# A nanobody against a Rhodobacterales monooxygenase

Target, an antibiotic biosynthesis monooxygenase from Rhodobacterales: MKYDADPASIVCLSGELLCSCTDDVAVIKDSLPEHIRLTLDEPGCLSFKVWQTDDALVWRVEESFISSLAFSHHLQRTRASAWWAATEAIPRNYRITGLETSE

Starting nanobody: QVQLVESGGGLVQAGGSLRLSCGASGTLSEFWIVGWYRQASGKQRELVASIKDKGTTIYADSVKGRFTISRDNAKNTVYLQMNSLKPEDTAVYYCKAQYQTADSPADYWGQGTQVTVSS

The predicted pose of the binder on its target:
Amino acid sequence: MKYDADPASIVCLSGELLCSCTDDVAVIKDSLPEHIRLTLDEPGCLSFKVWQTDDALVWRVEESFISSLAFSHHLQRTRASAWWAATEAIPRNYRITGLETSE
Amino acid sequence: QVQLVESGGGLVQAGGSLRLSCGASGTLSEFWIVGWYRQASGKQRELVASIKDKGTTIYADSVKGRFTISRDNAKNTVYLQMNSLKPEDTAVYYCKAQYQTADSPADYWGQGTQVTVSS
Repeated sequence: MKYDADPASIVCLSGELLCSCTDDVAVIKDSLPEHIRLTLDEPGCLSFKVWQTDDALVWRVEESFISSLAFSHHLQRTRASAWWAATEAIPRNYRITGLETSE
Repeated sequence: QVQLVESGGGLVQAGGSLRLSCGASGTLSEFWIVGWYRQASGKQRELVASIKDKGTTIYADSVKGRFTISRDNAKNTVYLQMNSLKPEDTAVYYCKAQYQTADSPADYWGQGTQVTVSS
């Protein structure tokens, strides 16, 4: 257990959204602009990048947030968003660092 | 494409102040997030402060109350006012500007400016 008053750890997420068909790509293209806008407006968002790779079905995701709390707020907003409703079935392969109490 | 140029670094005694400037060759008002990062010798680059296009600021805990980030879109410049400087603030300070659309993201980094705080 860490109980020192350490500064908040930056949380980084990287990974991919893995479309199975061009319909998935179209859904992402339709829904992503609003999701980007809302995420970049979140007070604790330090960076947020989502883009289509050279493989048209693969989208890269790279995000960072000032703290675990900021990341938790991002997850809550995302799960309640039109973005999530439209894209939740598209598989994600994410790696996360900097979460509270990580070793 | 955008070019960022930092200035205002130098040598200062502990307790002193410096003001860093980050000037852009393009229009800074188009960037969602502009920030200052620093890298001390032998360490990882770390966030110092960032400011969003709407003015919301984020500060690293180690600099809160001592540093102030501000943004002047008319002058295409972001500033970092550094007060009550400590030897541990010694680092190369980098400006970073971010732009994100659904089509492509872009990050731009300056080349850095050295800040040295002597005891």

The site runs from a target helix carrying P33, I36, L40 and D41, through a loop at E42 to C45, into a strand from L46 to W51, with I66 nearby. Nothing here is measured: all structures and binding effects are computational predictions.

Numbering is sequential along each chain, not by an antibody scheme. Mutations are always in the binder, and each mutant is compared with the parent sequence, the best design up to that point.

## The strand and its flanks

The first mutant pairs S50→P in CDR2 with P105→V in CDR3. S50 grazes target L46, and P105 rests on target K49 and W51. Versus the parent sequence, this mutant is predicted to bind tighter, and both mutations are kept. The new residues keep the same partners, but the pose shifts and binder Q98 gains a hydrogen bond to target S47. The benefit may come from this reseating.

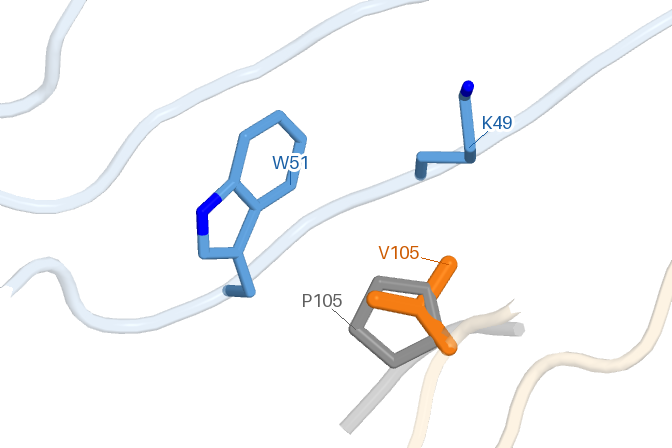
P105→V beside target K49 and W51, with the old side chain gray, the new one orange and target residues blue. These views use one predicted model apiece and draw its polar contacts as dashes; the description keeps to bonds found in a majority of the models.

I58→W and Y59→F both lie in CDR2, where I58 packs against target L46 and I66 and Y59 has no lasting contact. The mutant shows improved predicted binding and becomes the parent sequence. W58 lies against target A5 and I66, F59 stays unengaged, and binder Q98 now meets target K49. A broad ring plausibly suits this nonpolar patch, though its effect is not isolated.

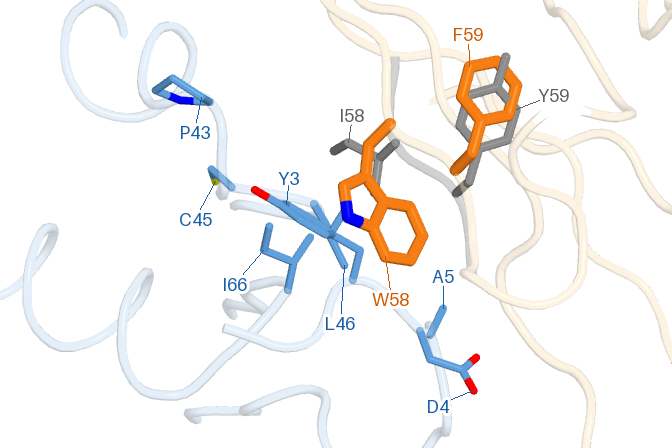
I58→W and Y59→F, with target residues including A5, L46 and I66.

W32→V in CDR1 comes with A102→I in CDR3. W32 spans target L40, C45, L46 and S47, while A102 sits on target P33. What the pair does to predicted binding is weaken it sharply, so it is dropped. No reliable pose emerges. Valine probably cannot cover the surface that tryptophan does, and isoleucine may also crowd the helix.

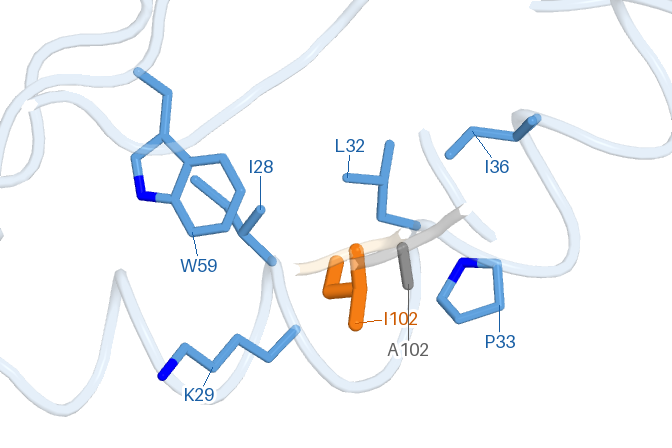
A102→I near target L32, P33 and I36.

Next are Q98→E and A102→S. Q98 hydrogen-bonds to target S47 and the F48 backbone and packs against S47 and K49; A102 touches target P33. The computed call: better, and both carry forward. The two positions retain their contacts, and binder Q100 adds packing on target K49. A negative charge near that lysine may help, although E98 forms no salt bridge.

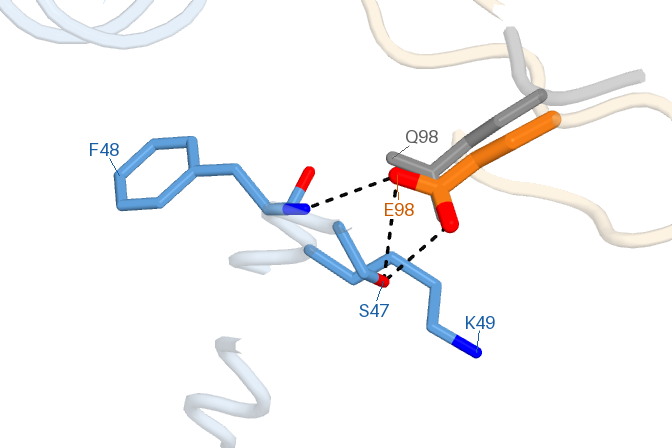
Q98→E beside target S47, F48 and K49.

## Around target K49 and L46

V105→I and D107→Q alter CDR3, where V105 covers target K49 and W51 and D107 packs against and salt-bridges K49. Following these mutations, predicted binding is greatly reduced, and the parent sequence stands. I105 keeps its partners, but Q107 only brushes target S47 and K49, and binder Q100 loses K49. A neutral amide cannot replace the charge pair, which is the likeliest cost.

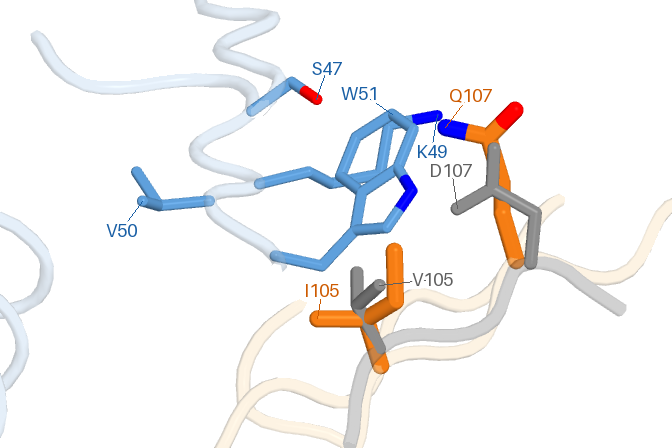
V105→I and D107→Q, with target S47, K49, V50 and W51.

I33→L and P50→N surround target L46, which I33 packs against and P50 skims. Against the parent sequence, the mutant is expected to bind far more weakly and is set aside. N50 hydrogen-bonds to the target L46 backbone and binder W58 reaches L46, but L33 makes only glancing contact. Binder W32 loses target C45 and L46, E98 loses its bond to target F48, and binder K96 comes near the like charge of target K49. The new bond apparently cannot repay this disruption.

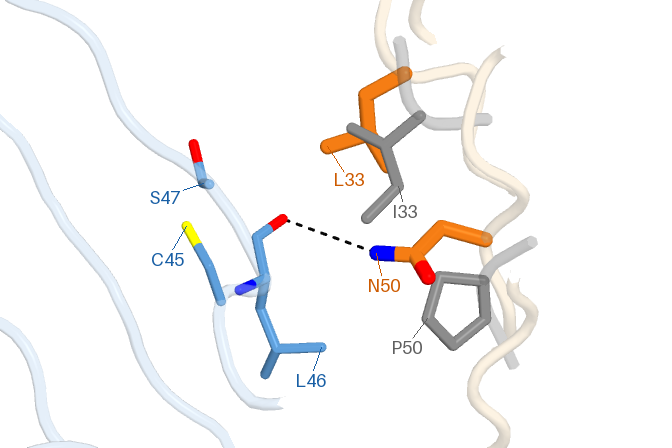
I33→L and P50→N beside target C45, L46 and S47.

T101→S accompanies D107→E. T101 lightly touches target I36, and D107 pairs with target K49. The mutant shows improved binding in the prediction and is adopted. S101 remains peripheral, while E107 keeps the salt bridge without the packing. The longer acid may reach the lysine more comfortably, but the contacts do not explain the gain.

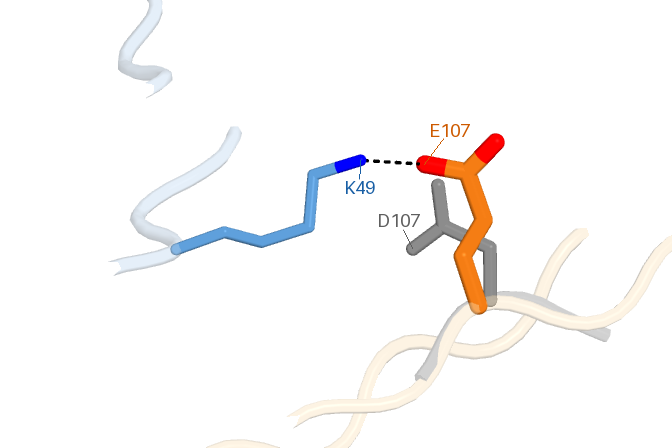
D107→E facing target K49.

K96→L and E107→W replace two charges: K96 grazes target S47, and E107 forms the bridge to target K49. Their predicted effect is to weaken binding severely, and neither is kept. The mutant has no dependable pose. As with Q107, losing the acid is a plausible cause, though L96 may contribute.

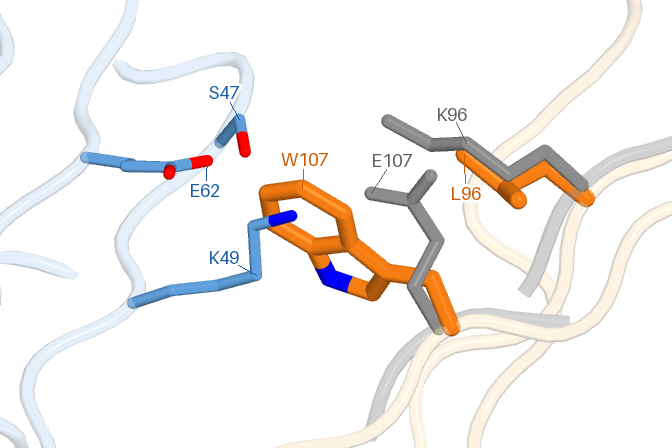
E107→W and K96→L laid onto the parent's pose, with target S47, K49 and E62.

I33→P is joined by the reversion F59→Y. I33 leans on target L46, while F59 has no stable partner. The computed call: far worse, leaving the parent sequence in place. No convincing complex forms. Because tyrosine is tolerated at 59 in the starting design, suspicion falls on proline, which could distort CDR1 beside W32.

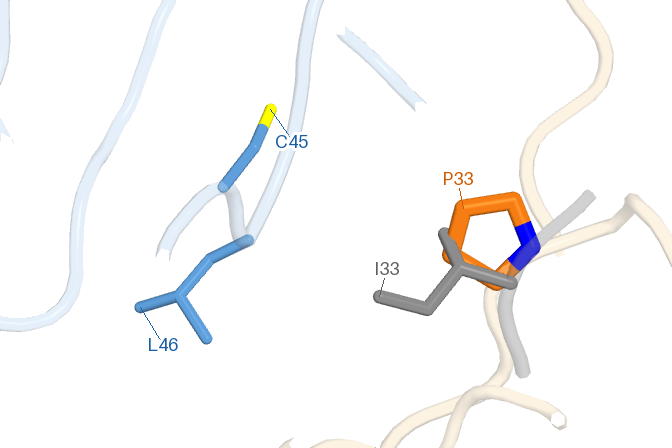
I33→P near target C45 and L46.

## The loop and the adjoining strand

K52→R and W58→R both change CDR2. K52 hydrogen-bonds to the backbone of target L40, E42 and C45, and W58 now rests on target I66 alone. Following the pair, modelled binding falls steeply, and the mutant is discarded. Its placement is uncertain. Arginine retains the charge at 52, but its broad, flat tip may not fit where lysine's compact amine does; at 58 it brings charge to a nonpolar contact.

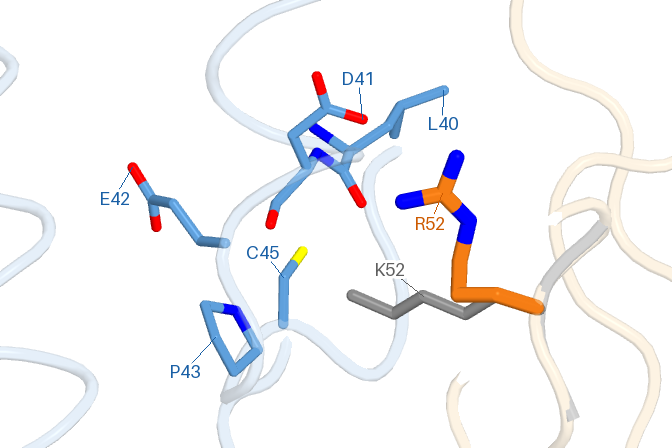
K52→R laid onto the parent's pose, with target L40, E42 and C45.

E98→Q comes with V105→A. E98 engages target S47, F48 and K49, and V105 lies on target K49 and W51. Relative to the parent sequence, predicted binding is much weaker, so both are rejected. Q98 keeps its hydrogen bonds but loses K49, and A105 no longer reaches W51. Binder W32 picks up target F48, which apparently does not offset the thinner coverage further along the strand.

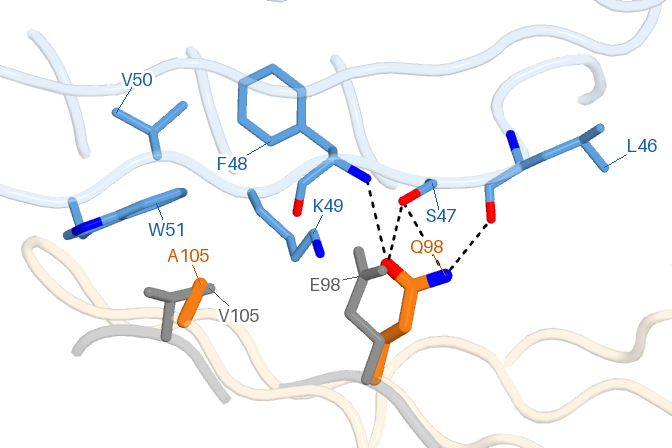
E98→Q and V105→A along the target strand from L46 to W51.

In the mutant with K52→L and S102→T, the old residues bond to the target loop backbone and touch target P33, respectively. It shows greatly reduced predicted binding and is not retained. No trustworthy pose results. Leucine's side chain cannot donate hydrogen bonds, which seems more consequential than threonine's added methyl.

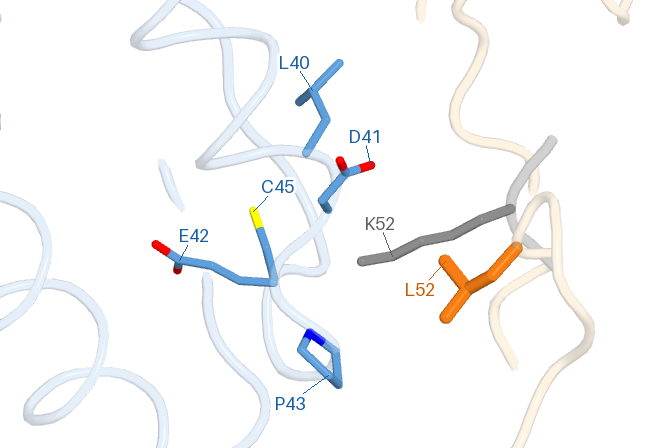
K52→L laid onto the parent's pose, with target L40, E42 and C45.

T56→I in CDR2 is paired with V105→Y. T56 skims target P43, and V105 contacts target K49 and W51. Together they weaken predicted binding substantially, and the parent sequence stays. Yet I56 packs against P43 and Y105 keeps both partners. The contacts leave this loss unexplained.

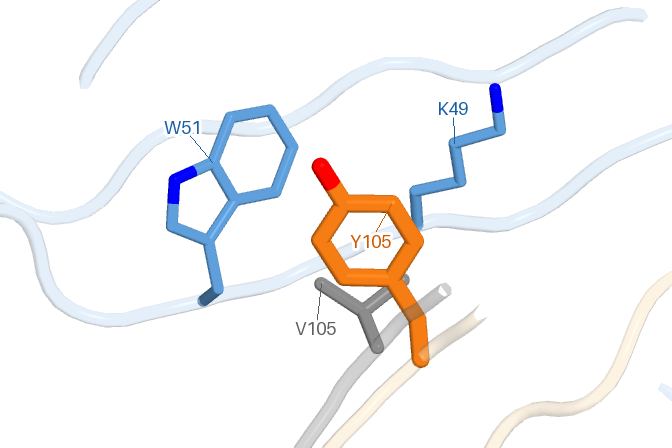
V105→Y beside target K49 and W51.

K52→Y is also tested with V105→Y, replacing the amine at the target loop and the valine on target K49 and W51. The predicted call: far worse, and neither carries forward. The mutant finds no secure pose. Since Y105 still allows one alongside I56, the bulky, uncharged ring at 52 is the stronger suspect.

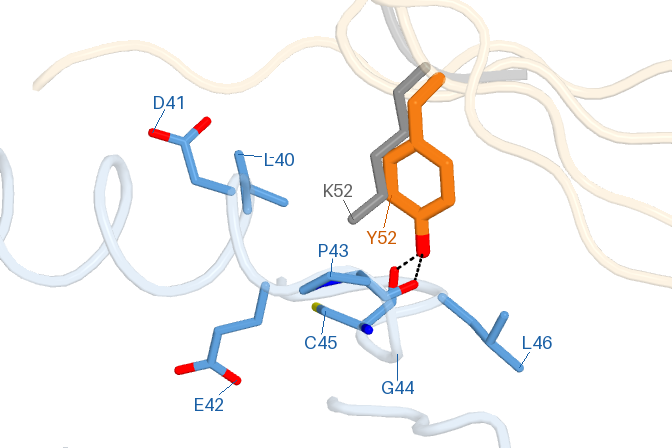
K52→Y by the target loop, including L40, E42 and C45.

W32→Y is combined with E98→Q. W32 covers target L40, C45, L46 and S47, and E98 lies along target S47 to K49. Following these mutations, expected binding drops markedly, and both are dropped. Y32 hydrogen-bonds to the target F48 backbone but gives up C45 and L46. Q98 trades its F48 bond for one to the L46 backbone and loses K49. The smaller ring and missing charge may both matter.

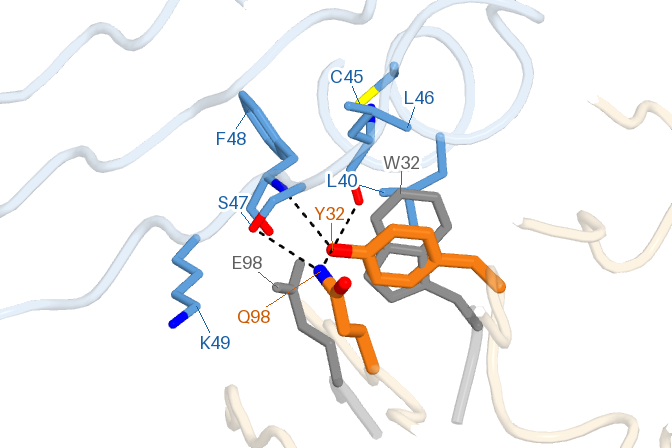
W32→Y and E98→Q, with target L40 and C45 through K49.

K52→V and K96→S remove the lysine that bonds to the target loop and the one that brushes target S47. Versus the parent sequence, the mutant is predicted to bind far less well and is rejected. It cannot be placed with confidence. Valine is short and nonpolar, so the lost backbone bonds are again the probable cause, though S96 is not tested alone.

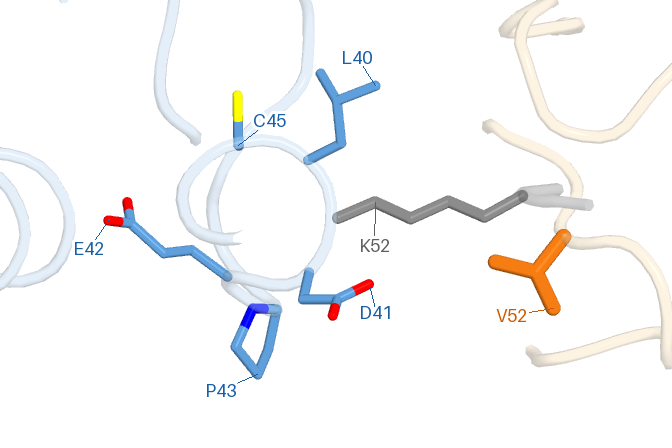
K52→V laid onto the parent's pose, with target L40, E42 and C45.

## What this target wants

The best design carries S50→P, I58→W, Y59→F, Q98→E, T101→S, A102→S, P105→V and D107→E. It has a confidently modelled interface and is predicted to bind far better than the starting nanobody.

Final nanobody: QVQLVESGGGLVQAGGSLRLSCGASGTLSEFWIVGWYRQASGKQRELVAPIKDKGTTWFADSVKGRFTISRDNAKNTVYLQMNSLKPEDTAVYYCKAEYQSSDSVAEYWGQGTQVTVSS

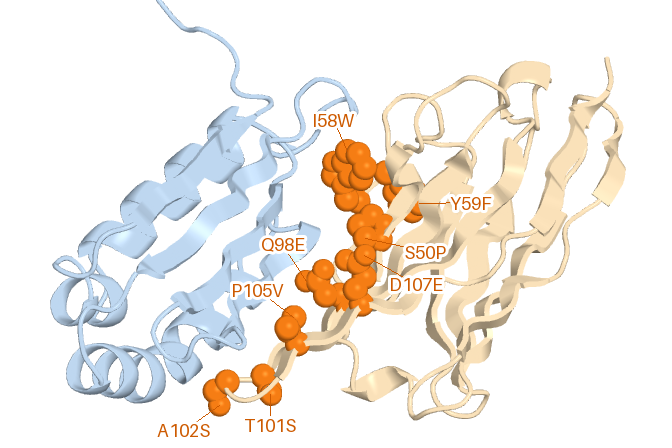
The whole final complex, with the target pale blue, the binder pale orange and side chains that differ from the start as orange spheres.

Because mutations come in pairs, single-position preferences are inferences. At the target loop, the predictions favor lysine at binder 52 to bond with the L40, E42 and C45 backbone, with binder K54 pairing with target D41. They favor a nonpolar cover beside it: binder W32 across target L40 and C45 to S47, binder I33 and L47 on target L46, and binder W58 on target I66.

Along the strand, they favor glutamate at binder 98 and 107 around target K49, and medium-sized valine at 105 over K49 and W51. Binder Q100 links target I36 to the V50 backbone, and a small residue at 102 suits target P33.

The predictions argue against replacing binder K52, even with arginine, shrinking W32, disturbing I33 or neutralizing the acids near target K49. They also caution against accepting a new hydrogen bond at the expense of established packing.